# An antibody Fv against a Coleophoma EthD domain protein

A phenylalanine on a β-strand marks this site on an EthD domain-containing protein from Coleophoma. Around it lie helices with both aromatic and polar side chains, and loops carrying charged residues. All structures and binding changes here are computational predictions, with no measurement to confirm them.

Target: MPATVTLIYPLPTDTNAKPFDFTYYAEKHMPMVYEYWSSVGMTGYKVTKLEADSGYSTLCTLEWESAAAFRTAHSNQDVSTKIFGDIPNFSTVSPGIFVVGEVVASK

Starting Fv: VH: QVQLVQSGGEVKKPGASVKVSCKASGYTLLSSAISWVRQAPGQGLEWMGWIYMSVEVANYEQKFQGRVTMTTDTSTGTAYMELRSLTSDDTAVYYCAREIQYDPSSDSSPDTYVWGQGTTVTVSS VL: DIQLTQSPDSLAVSLGERATINCKSSQSLFVERRELNYLAWYQQKPGQPPKLLIYWASNRLSGVPDRFSGSGSGTDFTLTISSLQAEDVAVYYCQQYLGYRSTFGGGTKVDIK

Predicted complex (target, then binder):
Amino acid sequence: MPATVTLIYPLPTDTNAKPFDFTYYAEKHMPMVYEYWSSVGMTGYKVTKLEADSGYSTLCTLEWESAAAFRTAHSNQDVSTKIFGDIPNFSTVSPGIFVVGEVVASK
Amino acid sequence: QVQLVQSGGEVKKPGASVKVSCKASGYTLLSSAISWVRQAPGQGLEWMGWIYMSVEVANYEQKFQGRVTMTTDTSTGTAYMELRSLTSDDTAVYYCAREIQYDPSSDSSPDTYVWGQGTTVTVSS
Amino acid sequence: DIQLTQSPDSLAVSLGERATINCKSSQSLFVERRELNYLAWYQQKPGQPPKLLIYWASNRLSGVPDRFSGSGSGTDFTLTISSLQAEDVAVYYCQQYLGYRSTFGGGTKVDIK
């Protein structure tokens, strides 16, 4: 079953904190993620800037062949450490929501 | 208020395994990572790894790679750490903790960054 | 991995005097894009789990007394207790949380002279 991995970054509670860096994320981080994971079951991604009054800055959706493929890919500790260790370069905070689910419908 | 309540202390023989539970009570822990940290008698804190609860993906300190498995049960809000092939060097207090990798800048109280009470694991012949 | 070295291993300070604890990181913990240092300080009393005091090197957690302050940047960090109180007798740990893996310093025991 195709799966979606969803990451949602909250707005930092300190209003003086640097905002999510969409330029770095789109031009550096996500291309690196795709380079590592496209060969092991990641099929695409979408990054959405959320409206400020939602309490969240950023939605990232990763498309995967299956939930098992994602968990297997993440189990490569060297790769997952590089991917998730990059978070401080674009976000002051870690994801507030980080979930995996099966796709039950799409159009 | 978030609380982390761990299972009781255990005495094990060398070669056995131990599985420590850490039950979260309070709201929203499903969106956070739980770290496991141990402390041998008279020694400092040793980070073992962490697991993101809702996706059940973990990152382990290299020393424990292959001997440790971290899991979750999201229906009960419980994290587990299993350490296999125990030796006397594994005698320690084992803590689960909600570490500061989540946003620490809120005006949240000290209980947002809680540690469990600790679980003493004794490995002796 | 990033190693943290604390100094001294222990110190004794008279009541009301200043206590100073150092933590040195093998790699810079400063992230220019965030302008933050990913270093925390913990207090641990006997028989208790550690308690977070300071995050991002210098930010006091709510409820932590003003006498605790953190300073430093990059590879060198300091925890200062400006006027040591009896309840401050504990072991203090620094922690780096840059990247996907974390490490702790070896600890510094603080006693009253």

HC and LC mark the binder's heavy and light chains, each numbered sequentially; residues without a prefix belong to the target. Initially, HC CDR2 covers that phenylalanine, F98, and the helix bearing F70 and H74, while LC CDR1 reaches the loops around K18 and T92. Each candidate is compared with the parent sequence, the best design so far.

## 1. HC V57N

HC V57N ranks far worse. The CDR2 valine packs against F70, H74 and F98, whereas the asparagine variant has no reliable docked structure. A polar amide is probably costly to bury among these rings.

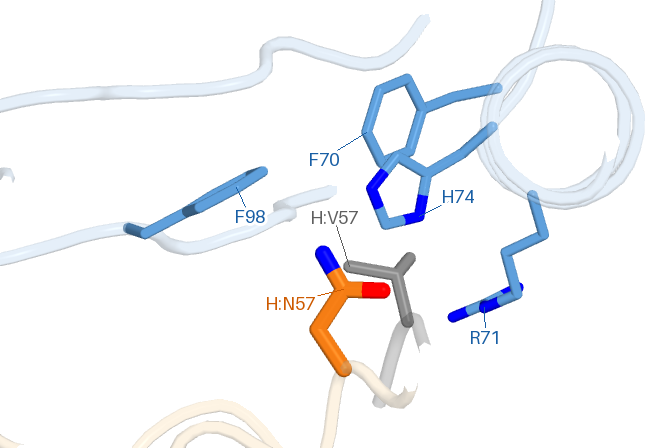
HC V57N near F70, H74 and F98, with the old side chain gray, the new one orange and target residues blue. In every panel, a dashed line is a polar contact in that particular model; the discussion ignores those that don't recur across predictions.

## 2. HC Y52W and LC G99L

HC Y52W with LC G99L is predicted to improve binding. Tryptophan gives up the tyrosine's hydrogen bond to the P95 backbone but still packs on F98, which its broad ring may cover better. The leucine in LC CDR3 only grazes T81 and G85, while HC V57 gains packing on R71 and LC R101 on T81. Neither mutation can be credited alone, and both enter the parent sequence.

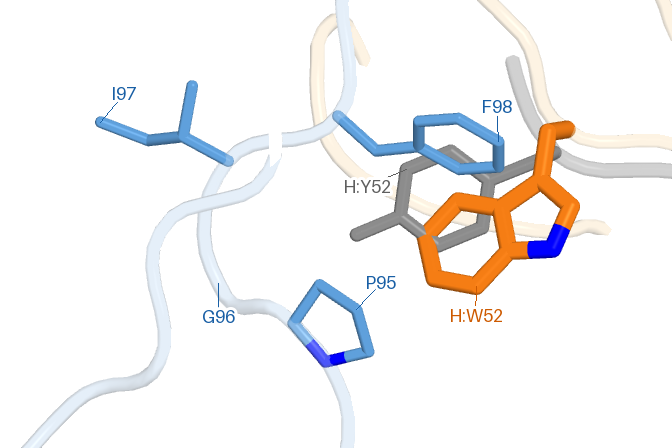
HC Y52W beside P95, G96, I97 and F98.

## 3. HC V55K and HC A58Q

The candidate combining HC V55K and HC A58Q is a much poorer predicted binder. HC V55 lies against F98, V99 and V100, with its backbone hydrogen-bonded to R71; HC A58 only brushes H74 and Q77. The variant cannot be placed confidently. Lysine on a hydrophobic patch beside an arginine is the likelier culprit, though the glutamine may contribute.

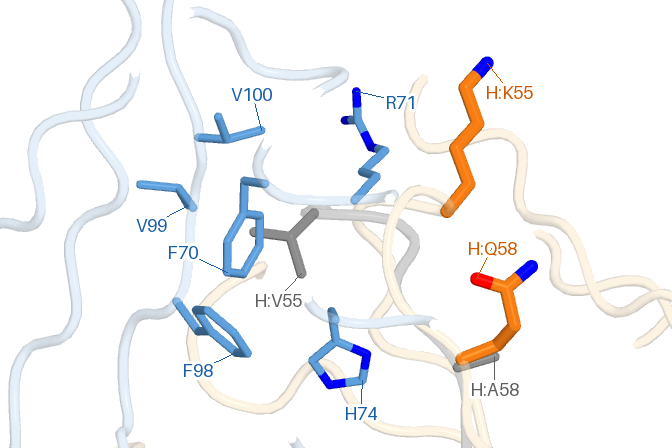
HC V55K and HC A58Q overlaid on the parent pose, near R71, H74, F98 and V100.

## 4. HC N59Q and LC Y100D

Together, HC N59Q and LC Y100D rank far worse. The CDR2 glutamine keeps the hydrogen bond to T81 but loses packing on Q77. In LC CDR3, tyrosine hydrogen-bonds to H74 and packs on H74, S80, T81 and F84, whereas aspartate reaches only T81. Losing that aromatic cover plausibly explains much of the drop.

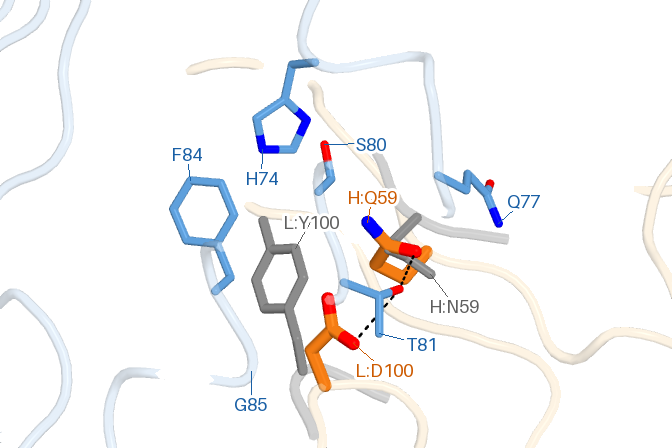
LC Y100D and HC N59Q against H74, Q77, S80, T81 and F84.

## 5. HC S54G and HC Y102I

HC S54G plus HC Y102I is inferior by the score. Serine and glycine both make only glancing contact around F98 here. The CDR3 isoleucine packs on I87 and P88, where tyrosine merely skimmed S94, but HC S105 loses its backbone hydrogen bond to T13. The new packing may come at the expense of the loop's fit.

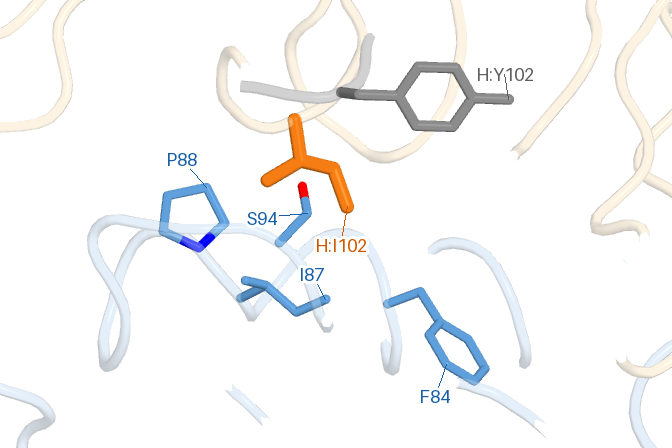
HC Y102I near F84, I87, P88 and S94, with the parent overlaid on the new pose.

## 6. HC S31K and HC S108N

With HC S31K and HC S108N, the Fv is expected to be a weaker binder. The CDR1 serine hydrogen-bonds to the G96 backbone, which lysine hardly reaches, suggesting that a short hydroxyl side chain suits this strand. HC position 108 has no stable contact in either form. Some LC contacts with K18, P19 and T92 also disappear.

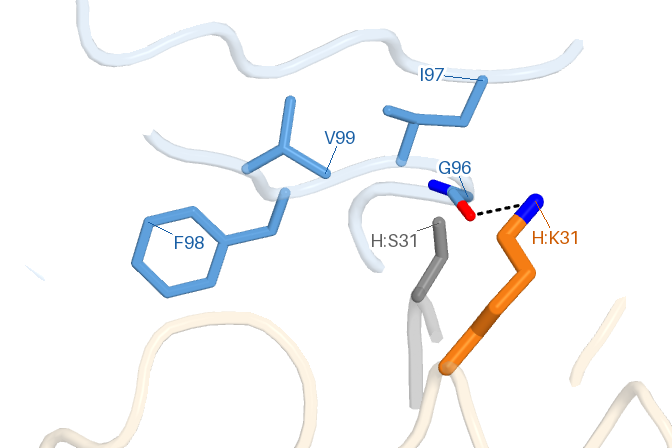
HC S31K alongside G96, I97, F98 and V99.

## 7. HC S54N and HC Y102E

Pairing HC S54N with HC Y102E is predicted to impair binding severely. Asparagine adds packing on V99, and glutamate, like tyrosine, just grazes S94. The LC gains contacts, but HC V57 comes off R71 and F98, and HC S105 loses its backbone bond to T13. The damage may therefore be indirect.

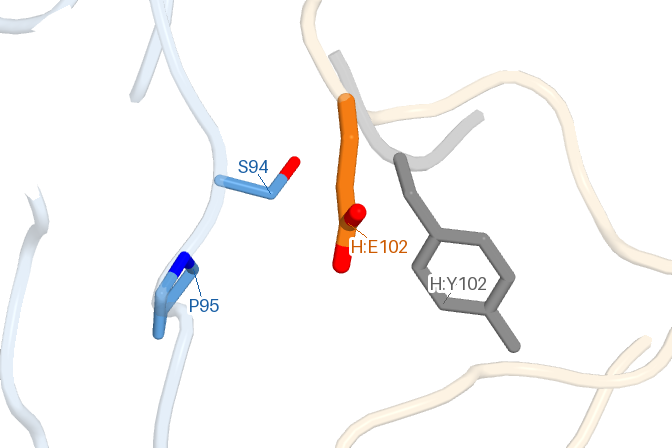
HC Y102E next to S94 and P95.

## 8. HC W52D and HC N59K

HC W52D with HC N59K ranks far below the parent sequence. The mutations remove the ring resting on F98 and the amide bonded to T81, and no dependable pose emerges. Either new charge could be responsible; aspartate seems especially ill suited to covering a phenylalanine.

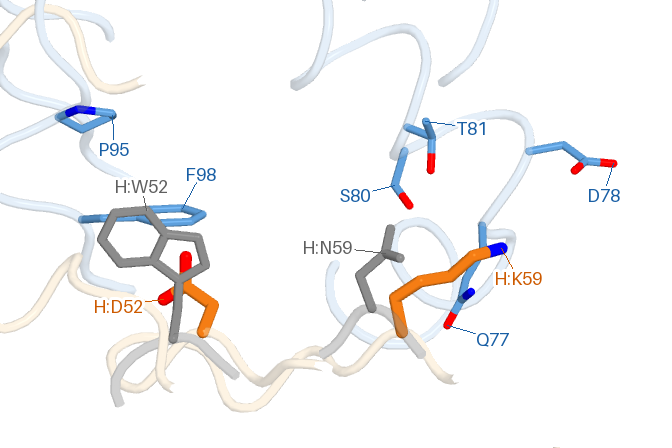
HC N59K and HC W52D overlaid on the parent pose, near Q77, T81, P95 and F98.

## 9. HC V55W and LC Y38I

HC V55W and LC Y38I yield a much poorer predicted binder. The complex is too uncertain to read new contacts from. Tryptophan may be too bulky for the valine's place against F98, V99 and V100, but the LC CDR1 tyrosine that packs on P88 is also gone.

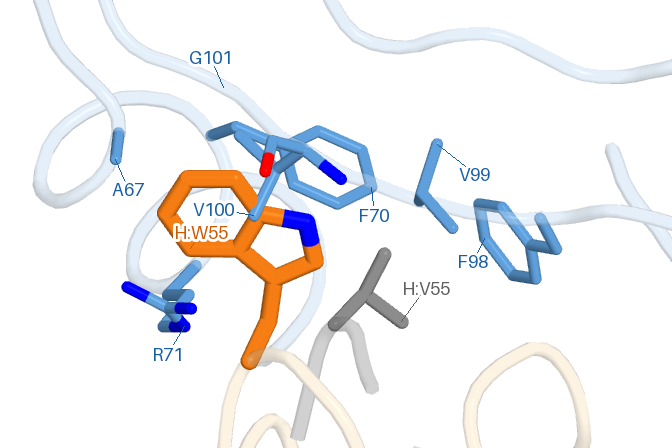
HC V55W overlaid on the parent pose, among F70, R71, F98, V99 and V100.

## 10. HC E56D and LC R33K

The candidate carrying HC E56D and LC R33K is superior by the score. Either acid in HC CDR2 makes only marginal contact with R71. In this model, the LC CDR1 lysine trades arginine's salt bridge with D21 and packing on Y24 for packing on N89. HC V57 loses contact with F98, but HC L30 gains packing on I97 and a backbone-to-backbone hydrogen bond with F98. That strand pairing may explain the gain, although the mutated residues' own contacts do not. Both mutations are carried forward.

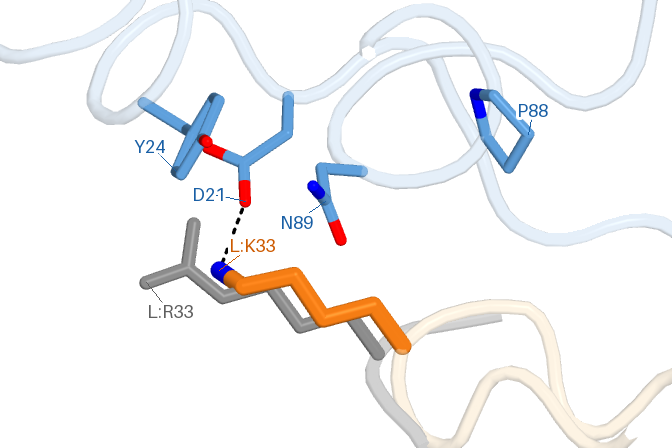
LC R33K near D21, Y24, P88 and N89.

## 11. HC S54D and LC R34M

Combining HC S54D and LC R34M is predicted to impair binding. Aspartate packs on V99 but lacks the hydrogen bond that serine makes to the F98 backbone in this parent. Methionine preserves the LC CDR1 arginine's packing on P88, F90, S91 and T92, yet cannot replace its hydrogen bonds to T92 and the backbones of K18, P19 and P88. HC L30 also leaves the strand. Packing alone seems insufficient.

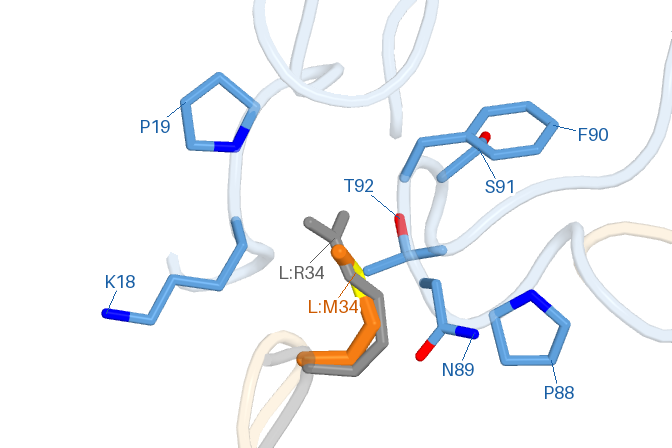
LC R34M among K18, P19, P88, F90, S91 and T92.

## 12. HC W52V and HC V55D

HC W52V plus HC V55D is far inferior by the score. Both parent residues pack on F98, and the variant has no convincing binding mode. Shrinking one and charging the other probably undermines the hydrophobic center of the interface.

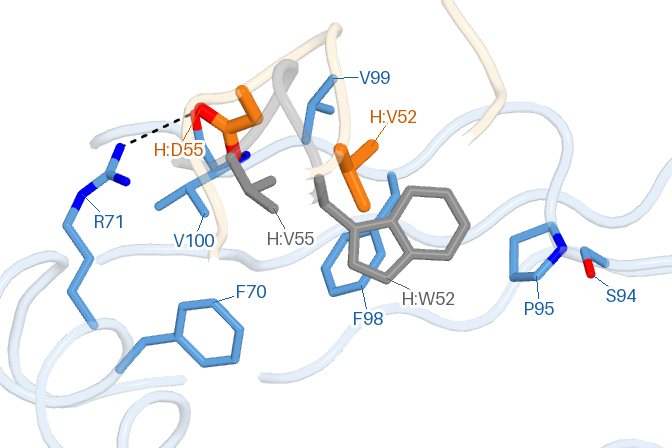
HC V55D and HC W52V near F70, R71, P95, F98 and V100.

## 13. HC W52M and LC E35N

An Fv with HC W52M and LC E35N is expected to be a much weaker binder. Methionine still packs on F98, although HC V57 loses F70. The neutral asparagine in LC CDR1 gives up glutamate's salt bridge and packing with K18. The missing ring and the missing charge could both matter.

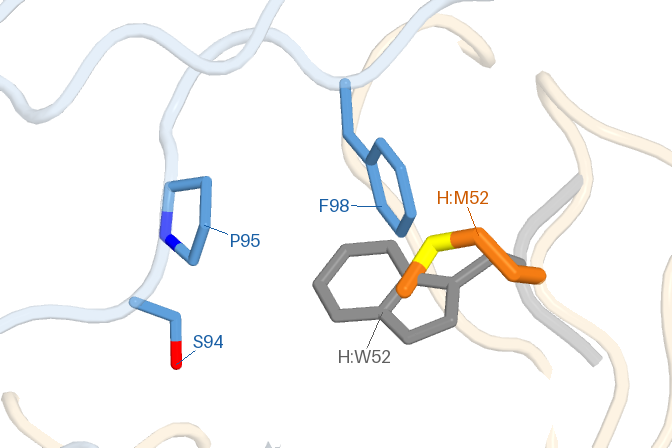
HC W52M beside S94, P95 and F98.

## 14. HC Y102F

HC Y102F is a better predicted binder and becomes the parent sequence. The tyrosine has no persistent target contact in this background, and phenylalanine only brushes S94, so direct contacts explain little. HC P104 gains packing on G96, and HC Y60 replaces HC N59 in packing on Q77. Dropping the hydroxyl while keeping the ring, which isoleucine and glutamate lack, may help CDR3 settle.

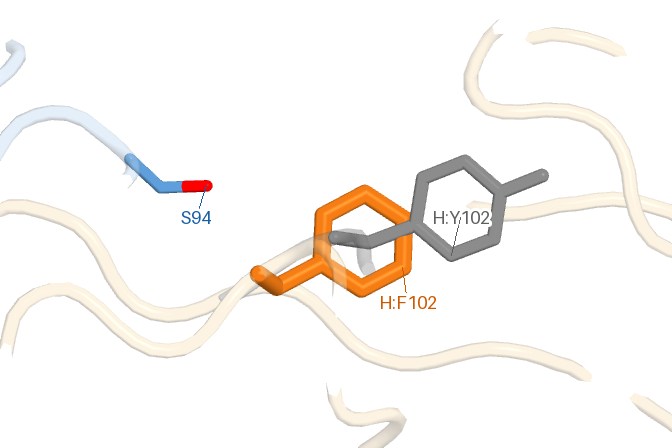
HC Y102F near S94.

## 15. HC W52T

HC W52T ranks far worse. Tryptophan here spans F84, P95 and F98, while threonine scarcely reaches F98. HC L30 and HC S31 lose hydrogen bonds to the target backbone, and HC V57 loses F70. This single mutation supports what the aspartate, valine and methionine candidates suggest: the position favors a large aromatic ring.

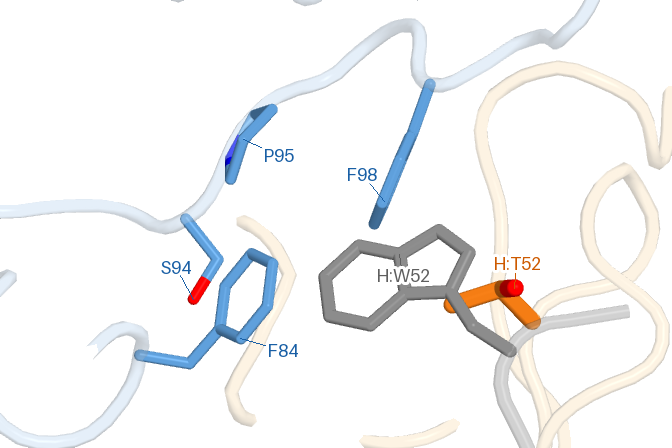
HC W52T facing F84, S94, P95 and F98.

## 16. HC S54N

On its own, HC S54N is a poorer predicted binder. The serine's hydrogen bond to the F98 backbone gives way to slight contact with F98 and V99, and HC A58 loses its backbone bond to H74. Since the glycine and aspartate candidates also fall behind, the position probably needs both small size and a hydroxyl.

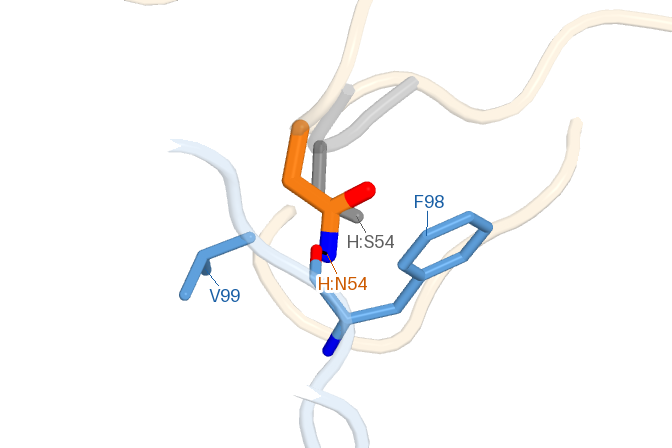
HC S54N beside F98 and V99.

## 17. HC N59D

HC N59D is predicted to impair binding greatly. Asparagine hydrogen-bonds to S80 and T81, whereas aspartate keeps only S80, and HC CDR1 loses bonds to P95 and F98. The shapes are nearly identical, pointing to the added charge or lost donor. The glutamine and lysine candidates are consistent with a preference for a short, neutral amide.

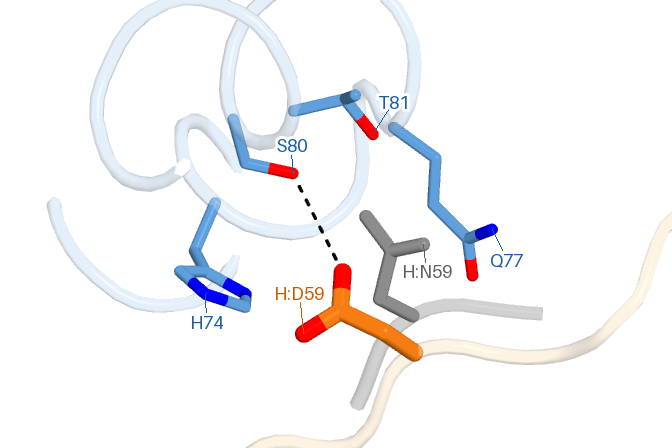
HC N59D near H74, Q77, S80 and T81.

## What the target favors

The best design is candidate 14, carrying HC Y52W, HC E56D, HC Y102F, LC R33K and LC G99L. It ranks far better than the start, and its predicted interface is confident.

Final Fv: VH: QVQLVQSGGEVKKPGASVKVSCKASGYTLLSSAISWVRQAPGQGLEWMGWIWMSVDVANYEQKFQGRVTMTTDTSTGTAYMELRSLTSDDTAVYYCAREIQFDPSSDSSPDTYVWGQGTTVTVSS VL: DIQLTQSPDSLAVSLGERATINCKSSQSLFVEKRELNYLAWYQQKPGQPPKLLIYWASNRLSGVPDRFSGSGSGTDFTLTISSLQAEDVAVYYCQQYLLYRSTFGGGTKVDIK

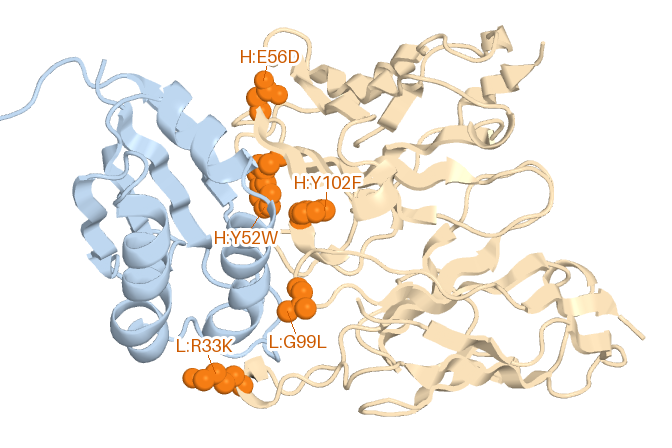
The final complex, with the target pale blue, the binder pale orange and side chains that differ from the start as orange spheres.

The predictions favor hydrophobic cover around F98: tryptophan at HC 52, and compact valines at HC 55 and 57 extending toward V100, F70 and H74. Along the strand, they favor serines at HC 31 and 54 that hydrogen-bond to the backbone. The S80 and T81 hydroxyls suit asparagine at HC 59, and phenylalanine is preferred at HC 102 despite little direct contact.

On the LC side, where the evidence comes from paired mutations, the models favor LC Y100 against F84, LC R34 bonding to the loop backbones, and LC E35 opposite K18. LC K33 also forms a salt bridge with D21 in the final model.

The changes to avoid, by these predictions, are polar or charged side chains on the F98 patch, a smaller residue at HC 52, added bulk against the strand, and charge at HC 59.